Engineer: The target is an iron-sulfur cluster assembly accessory protein, or possibly one domain of it: MLTVTATAKEKLKETLQEQTTDPEEAIRLIPDPSDPNQLSFTLDKEKEGDHVVESEDGRKVLLVAPDLAPALGEMVMDYQETPEGAGYTISKLAPGK

The starting binder is a nanobody of 126 residues: QVQLVESGGGLVQAGGSLRLSCAASGRTSGIRNMGWYRQAPGKQRELVAAIFGRDKTEYGDFVKGRFTISRGNAKNTVYLQMNSLSVEDTAVYYCAAATVIRMGGPGVSESQFDYWGQGTQVTVSS

In silico complex, binder last:
Amino acid sequence: MLTVTATAKEKLKETLQEQTTDPEEAIRLIPDPSDPNQLSFTLDKEKEGDHVVESEDGRKVLLVAPDLAPALGEMVMDYQETPEGAGYTISKLAPGK
Amino acid sequence: QVQLVESGGGLVQAGGSLRLSCAASGRTSGIRNMGWYRQAPGKQRELVAAIFGRDKTEYGDFVKGRFTISRGNAKNTVYLQMNSLSVEDTAVYYCAAATVIRMGGPGVSESQFDYWGQGTQVTVSS
């Protein structure tokens, strides 16, 4: 399963709250429509078979469809701020660490 | 998919005001973020204002409080109220929209937006 850091969960919750007041909407991870080798976010409601990530208070914040989830099984989503900008990253967990 | 049509451009005297409108049509329920960019002849296109989700906004540095972006009640329309216009504001103004939220990158770049209008000319005379 995709691992989502505590920092990323909190930023996902902030992003979600900026986008909607509907408590049943969450952020869905999708292939970017302009570049399918990249990932982006949209808003959606939970569907059968989704992998659901919740914030610490139990709010559903991220949805990953079952056809995407296997490709992300050894990956980590984090949130980083750099001099070049701030954003979410997805990377592999290195072997042995 | 999504079409964007700007209106409200034209000729205005320096110190004047203008209100631009952008209407989205097509599959508008997916629109998350909208914005305004401008391009003067021989210059790069630059951010004027963007609105993210419900009410988070960002403005280009040159705006200095003179312009205000807002959404219409139907969420498929965005407005740009432009006050205290100067000759330096003369440009083609483009509406932009995105149906996705991209995960990262520097600031509010043009790469955040997938759909673009044809543009509306704003000309400020001295």

Where do they meet?

Analyst: Numbering runs sequentially along each chain, without an antibody scheme. The binder's CDR3 lies against the target strands bearing Phe41 and Tyr88 and reaches the target loop at Asp32 and Ser34. CDR2 meets the end of a target helix, where binder Lys56 forms a salt bridge with target Glu18, and CDR1 touches target Leu43. Every structure and outcome here comes from a structure prediction, with no binding measurements behind it.

Engineer: What does the binder edit F52L do?

Analyst: Phe52, in CDR2, only grazes target Glu18 and Gln19. The edit is predicted to be advantageous, and this mutant becomes the current lead. Leucine makes equally faint contact, while binder Arg32 gains packing against target Gln19 and binder Asp114 loses a hydrogen bond to target Ser34. The benefit may be indirect, with a smaller side chain letting nearby loops settle.

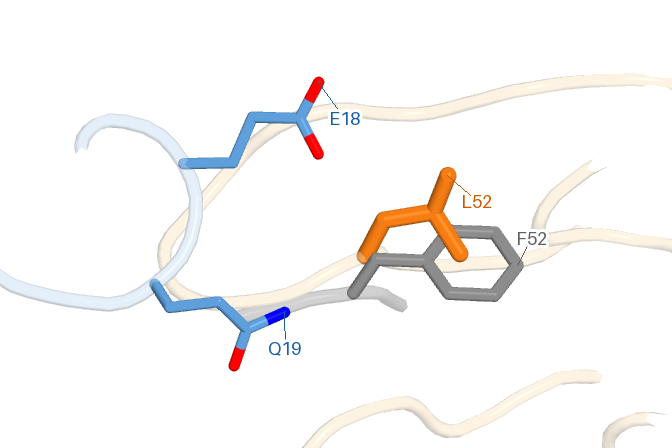
F52L beside target Glu18 and Gln19, with the old side chain gray, the new one orange and target residues blue. Dashes in these pictures mark polar contacts in a single prediction; the text counts only contacts that most of the models share.

Engineer: With Leu52 in place, how does I101F fare?

Analyst: Ile101, in CDR3, rests against target Gln19 and Phe41 and shares a backbone hydrogen bond with the latter. Phenylalanine is predicted to be severely damaging. No reliable binding pose emerges, perhaps because the rigid ring fits poorly where the backbones pair.

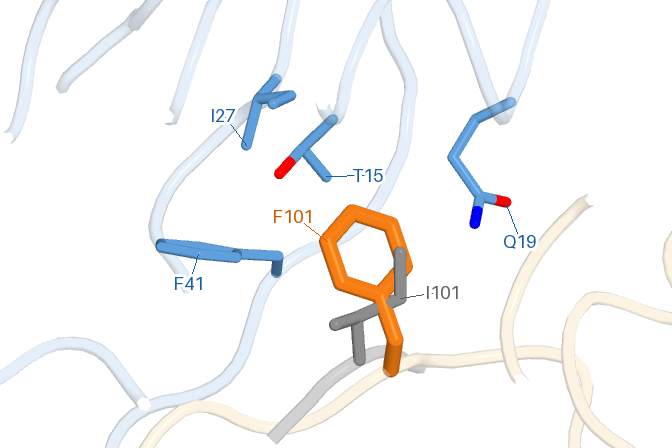
I101F with target Thr15, Gln19, Ile27 and Phe41.

Engineer: What about G53L+M103Q?

Analyst: Gly53, in CDR2, brushes target Glu18 and Gln19. Met103, in CDR3, nestles among target Leu39, Phe41, Met77, Tyr88, Thr89 and Ile90, with a backbone hydrogen bond to Tyr88. The pair is predicted to be very damaging, and the binder cannot be placed with confidence. A polar amide probably suits that greasy patch badly, though either edit could be responsible.

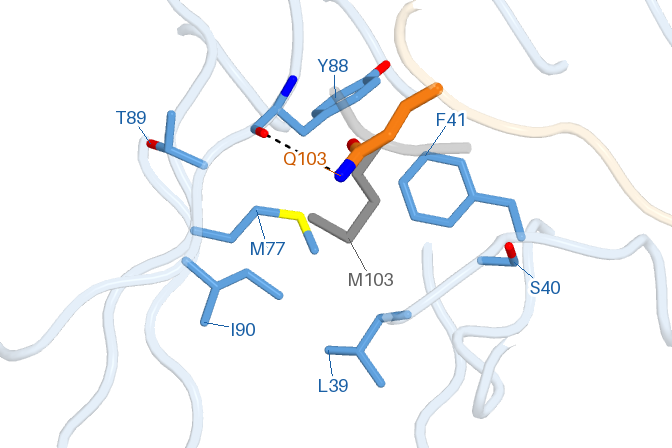
M103Q among target Leu39, Phe41, Met77, Tyr88 and Ile90.

Engineer: And R54K?

Analyst: Arg54, in CDR2, hydrogen-bonds to the backbones of target Gln17 and Glu18 and lies along Gln19, Thr20 and Thr21. Lysine is predicted to be damaging. It keeps all those contacts, so they do not explain the result, although binder Arg32 loses its packing against target Gln19.

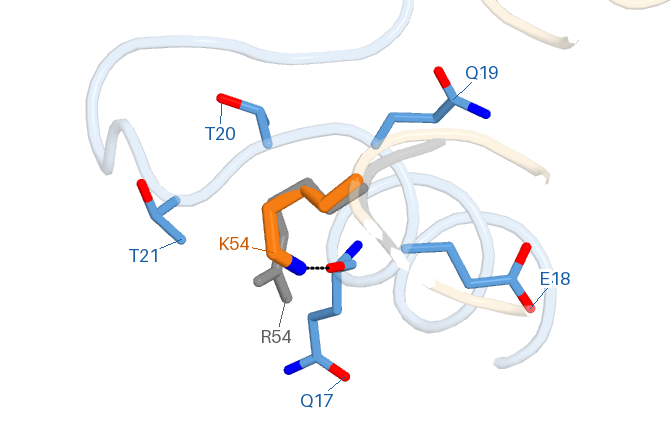
R54K along target Gln17 through Thr21.

Engineer: How does N33Q+R54L compare with the current lead?

Analyst: Asn33, in CDR1, hydrogen-bonds to target Gln19, and Arg54 holds the helix end as described. This mutant is predicted to be tolerated, with essentially no change, so the current lead stays. Gln33 makes no lasting contact, while Leu54 keeps the backbone bond to target Glu18 and packs from there to Thr20. Among other shifts, binder Leu52 gains a backbone hydrogen bond to target Gln19, and binder Arg102 loses its bond to target Ser34. Gains and losses may cancel.

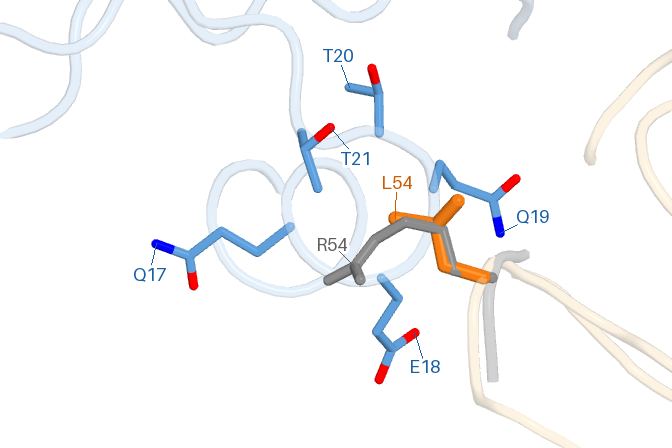
R54L along target Gln17 through Thr21.

Engineer: What happens with S29F+G105I?

Analyst: Ser29, in CDR1, has no stable contact, and Gly105, in CDR3, pairs its backbone with target Ala86. Together the edits are predicted to be advantageous, and both join Leu52 in the current lead. Phe29 still makes no steady contact, and Ile105 only skims target Ala86 and Gly87. Binder Ile31 now packs against target Gln19 and Leu43 in place of binder Arg32, which gains a backbone hydrogen bond to that glutamine. CDR1 may sit better, but neither edit can be credited alone.

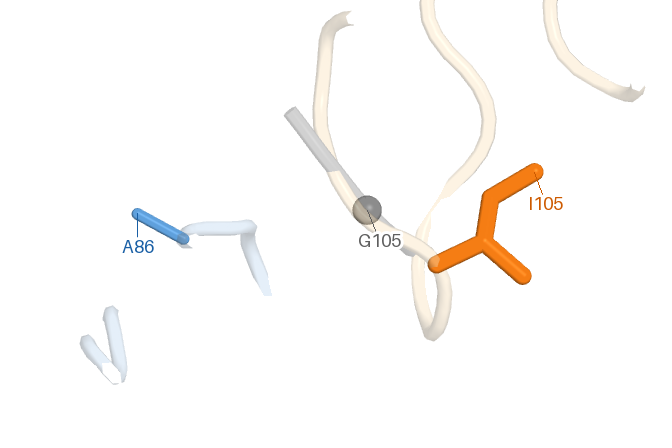
G105I beside target Ala86.

Engineer: On that background, what does I101Y do?

Analyst: Ile101 now packs against target Phe41 and retains their backbone bond. The prediction is that tyrosine is damaging. It preserves both interactions and also reaches target Tyr88, so the contacts offer no clear cause. Accommodating the ring may cost more than the extra packing returns.

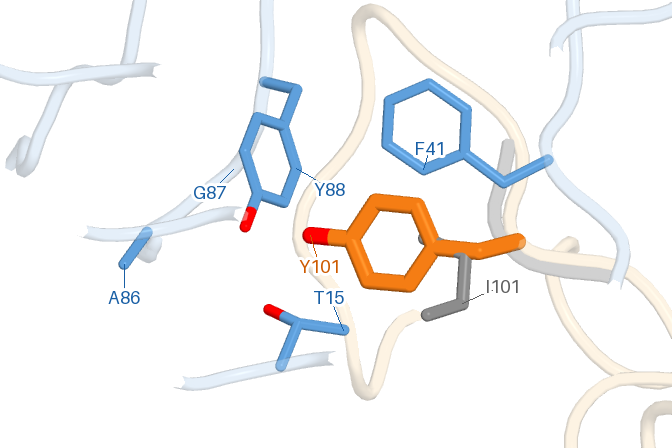
I101Y with target Thr15, Phe41, Ala86, Gly87 and Tyr88.

Engineer: What about R102S+P106I?

Analyst: In CDR3, Arg102 forms a salt bridge with target Asp32 and a hydrogen bond with target Ser34, while Pro106 leans on target Gly85. Replacing both is predicted to be severely damaging. No dependable pose remains. Serine cannot supply the charge and isoleucine lacks proline's backbone restraint, so either loss could matter.

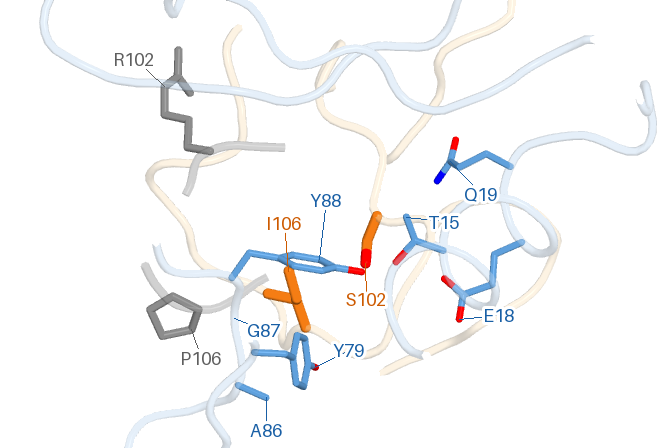
R102S+P106I laid onto the earlier design's pose, with target Thr15, Glu18, Gln19, Tyr79 and Ala86 through Tyr88.

Engineer: How does G53Y fare?

Analyst: Gly53 makes only glancing contact with target Glu18 and Gln19. Tyrosine here is predicted to be highly damaging, leaving the complex uncertain. Since the mutant containing Leu53 behaves similarly, this position may lack room for bulk or need a backbone shape that favors glycine.

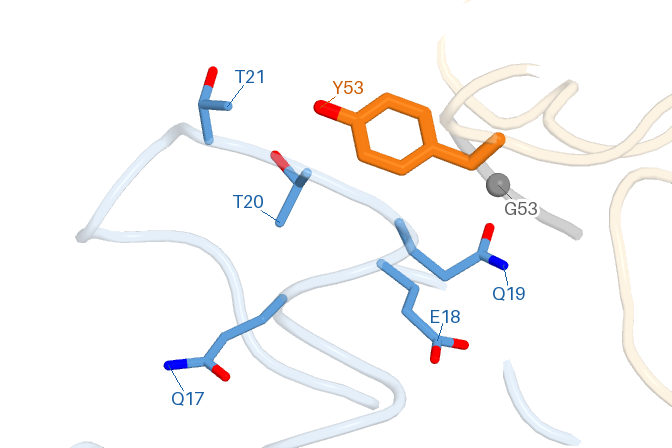
G53Y near target Gln17 through Thr21.

Engineer: And T99Y+I105Y?

Analyst: Both CDR3 residues touch lightly, Thr99 at target Phe41 and Thr42, and Ile105 at target Ala86 and Gly87. A strongly damaging effect is predicted, with no trustworthy pose. The rings may crowd the loop against the target, but their effects cannot be separated.

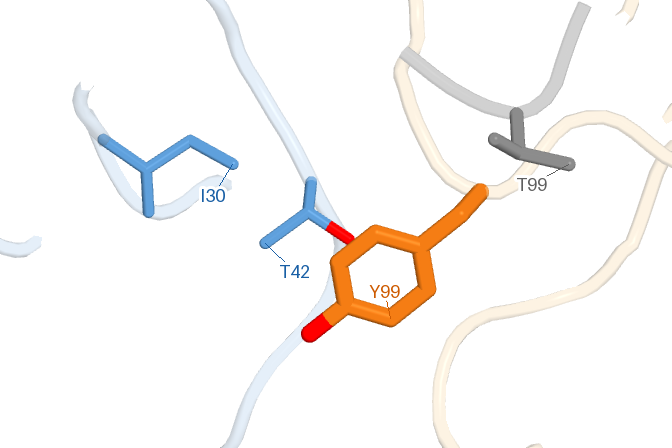
T99Y with target Ile30 and Thr42.

Engineer: What does M103F do?

Analyst: In the current lead, Met103 sits in its largely hydrophobic patch and shares a backbone hydrogen bond with target Leu39. The edit is predicted to be damaging. Phenylalanine adds packing against target Leu29 and Ser40, but the bond to Leu39 disappears, as does one between the backbones of binder Gly107 and target Ala86. The stiff ring probably disturbs backbone pairing that flexible methionine allows.

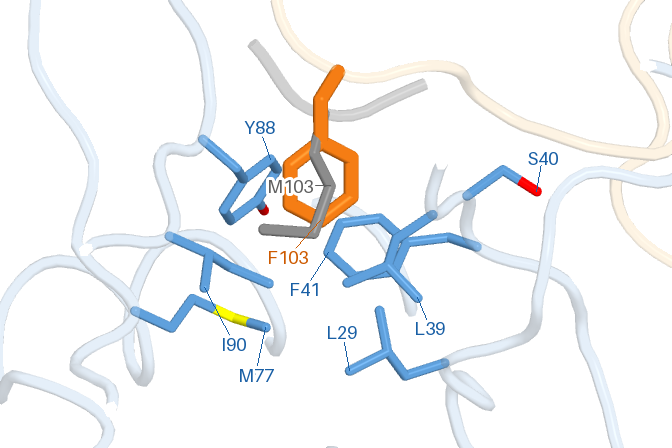
M103F among target Leu29, Leu39, Ser40, Phe41, Met77, Tyr88 and Ile90.

Engineer: And M103N at the same position?

Analyst: It replaces the same methionine, packed among target Leu39, Phe41, Tyr88 and their neighbors. Asparagine is predicted to be severely damaging. It merely grazes target Tyr88, and the pose shifts: binder Ile31 leaves target Gln19 and Leu43, binder Phe29 meets target Asp44, and binder Arg32 forms a salt bridge with target Glu25. A short polar side chain seems unable to anchor CDR3 here.

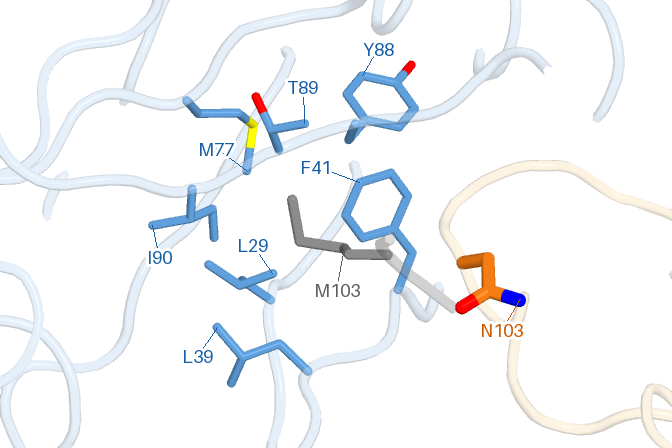
M103N with target Leu29, Leu39, Phe41, Met77 and Tyr88.

Engineer: How does I101F behave now that the current lead carries Phe29 and Ile105?

Analyst: Ile101 holds target Phe41 through packing and a backbone bond. The edit is again predicted to be damaging, though less sharply than on the earlier background. Phe101 keeps those contacts and adds target Tyr88. Binder Arg54 gains packing against target Gln19 and Thr20, but binder Gly107 loses its bond to target Ala86. As with tyrosine, the ring may be too bulky for the loop to sit well.

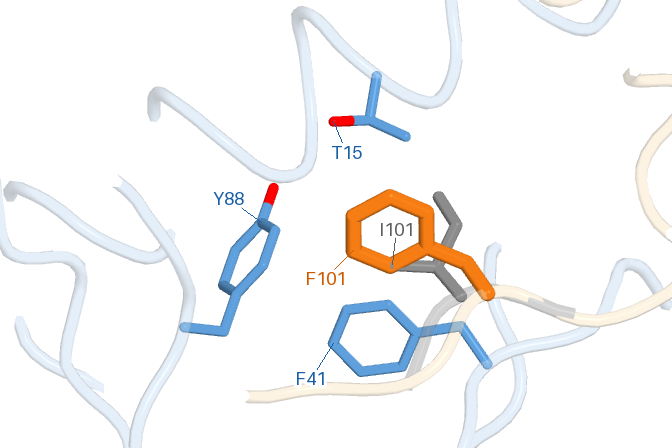
I101F with target Thr15, Phe41 and Tyr88.

Engineer: What about N33L+G104M?

Analyst: Asn33 hydrogen-bonds to target Gln19, and Gly104, in CDR3, pairs its backbone with target Tyr88. This combination is predicted to be very damaging, and no convincing pose results. Leucine's side chain cannot hydrogen-bond, and methionine may obstruct the close approach of the backbones. Either could contribute.

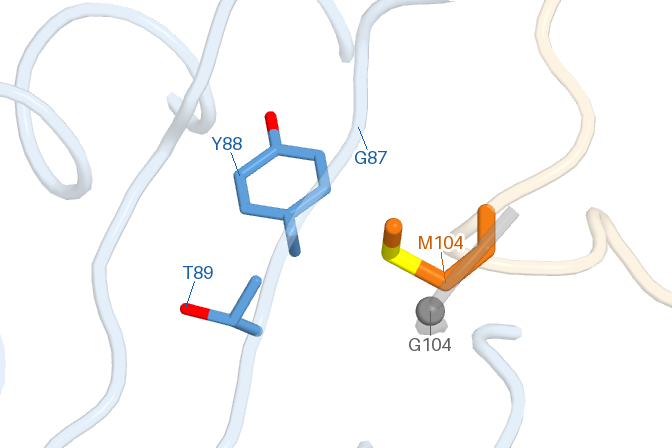
G104M beside target Gly87, Tyr88 and Thr89.

Engineer: How does L52V+M103F do?

Analyst: Leu52 lightly touches target Glu18 and Gln19, while Met103 occupies the hydrophobic patch. The mutant is predicted to be damaging. Val52 keeps the faint contacts, and Phe103 again packs more widely while the backbone bonds to target Leu39 and Ala86 are lost. Binder Pro106 also leaves target Gly85. This resembles M103F alone, with no evident rescue by valine.

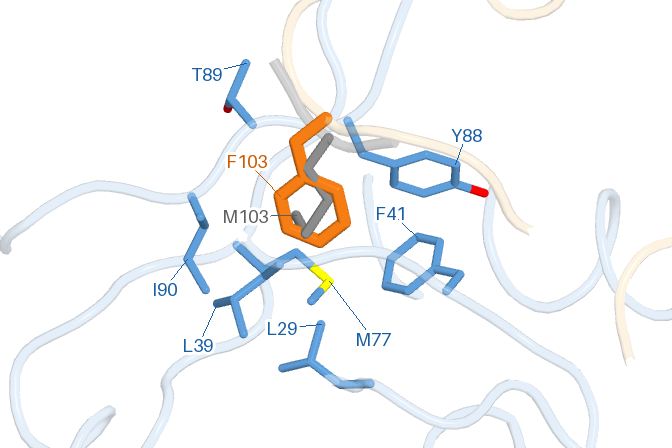
M103F among target Leu29, Leu39, Phe41, Met77 and Tyr88.

Engineer: What does N33R do?

Analyst: Asn33 supplies a hydrogen bond to target Gln19. Arginine is predicted to be damaging. It only brushes target Thr15, Glu18 and Gln19, and binder Arg54 loses contact with target Thr21. The tolerated mutant containing Gln33 also lacks the hydrogen bond, so arginine's size or charge may be part of the problem.

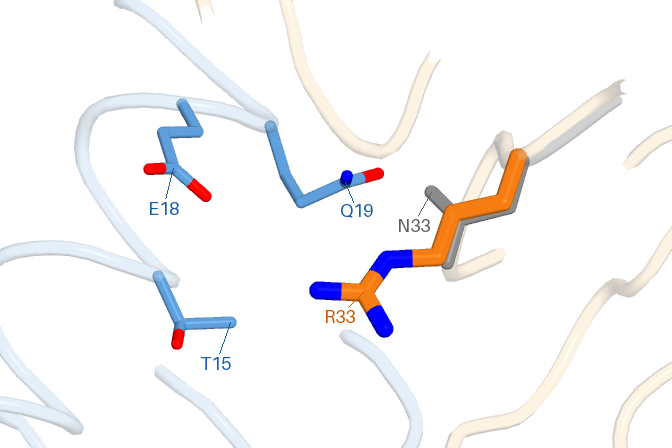
N33R near target Thr15, Glu18 and Gln19.

Engineer: And N33T+I101V?

Analyst: Asn33 engages target Gln19, and Ile101 engages target Phe41. These edits are predicted to be highly damaging together, and the binder has no reliable placement. Shorter side chains might loosen the helix and strand contacts at once, but neither edit appears alone to settle that.

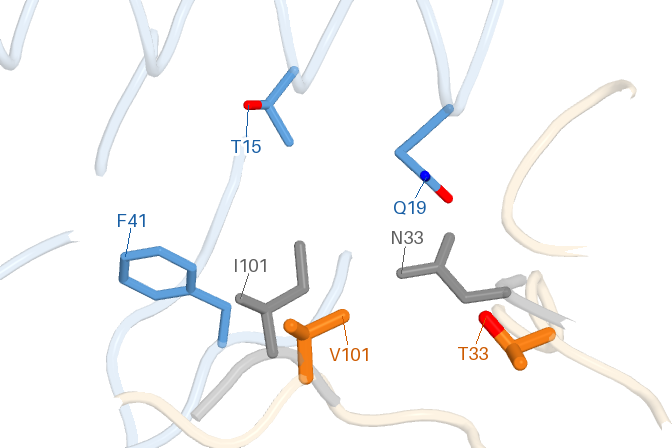
N33T+I101V with target Thr15, Gln19 and Phe41.

Engineer: What happens with M103F+I105G?

Analyst: Met103 lies in the hydrophobic patch, and Ile105 skims target Ala86 and Gly87. A damaging effect is predicted. The restored Gly105 touches the same residues lightly, and Phe103 spreads across the patch, but the backbone bonds to target Leu39 and Ala86 go, along with packing against target Gly85. Glycine's flexibility apparently does not compensate for the ring.

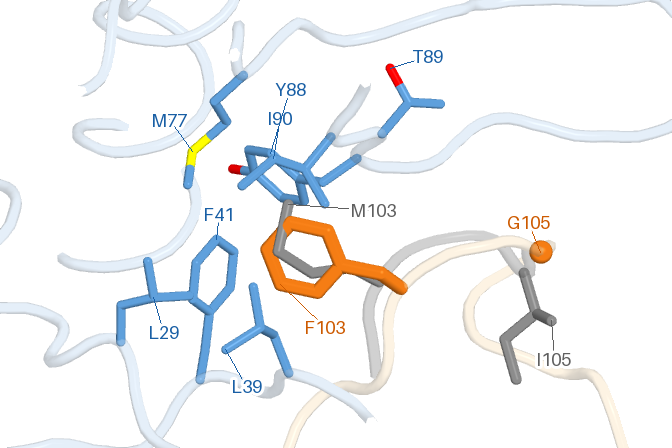
M103F+I105G with target Leu29, Leu39, Phe41, Met77 and Tyr88.

Engineer: How does I101N+R102N fare?

Analyst: Ile101 rests on target Phe41, and Arg102 engages target Asp32 and Ser34. The double edit is predicted to be severely damaging, with no credible pose. It removes a hydrophobic side chain and a positive charge together, and either loss could unseat CDR3.

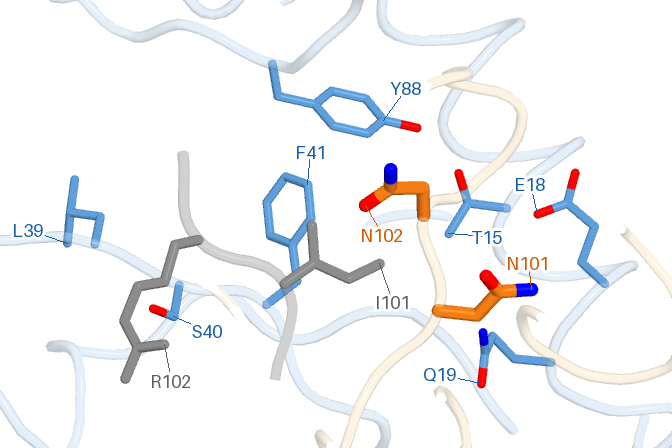
I101N+R102N laid onto the earlier design's pose, with target Thr15, Glu18, Gln19, Leu39, Ser40, Phe41 and Tyr88.

Engineer: Which design comes out best overall?

Analyst: S29F+F52L+G105I is predicted to be strongly advantageous over the start, and its interface is modelled with confidence. Its sequence is: QVQLVESGGGLVQAGGSLRLSCAASGRTFGIRNMGWYRQAPGKQRELVAAILGRDKTEYGDFVKGRFTISRGNAKNTVYLQMNSLSVEDTAVYYCAAATVIRMGIPGVSESQFDYWGQGTQVTVSS

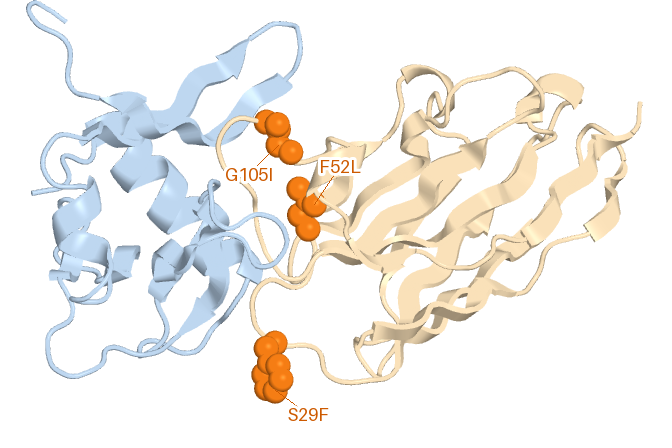
The final complex, with the target pale blue, the binder pale orange and the side chains changed by S29F+F52L+G105I as orange spheres.

Engineer: So what does this target want from a binder?

Analyst: The predictions favor a CDR3 that pairs its backbone with the target, through binder Ile101, Met103, Gly104 and Gly107 to target Phe41, Leu39, Tyr88 and Ala86, respectively. Along that loop, they favor branched, aliphatic Ile101 against target Phe41, positive Arg102 beside target Asp32, and flexible, hydrophobic Met103 in the nonpolar patch.

At the helix, the preferred design meets target Gln19 with binder Ile31, Arg32 and Asn33, and target Glu18 with binder Arg54 and Lys56, although N33Q+R54L suggests some latitude. Leucine is favored over phenylalanine at binder position 52, and binder Phe29 and Ile105 are supported only as a pair.

The predictions argue against aromatic rings at binder positions 101 and 103, a short polar residue at 103, arginine at 33, lysine at 54 and bulk at 53. Keeping binder Thr99, Arg102, Gly104 and Pro106 looks prudent, though that rests on paired edits. Above all, they favor side chains that fit while preserving the backbone pairing, even over larger ones that touch more of the target.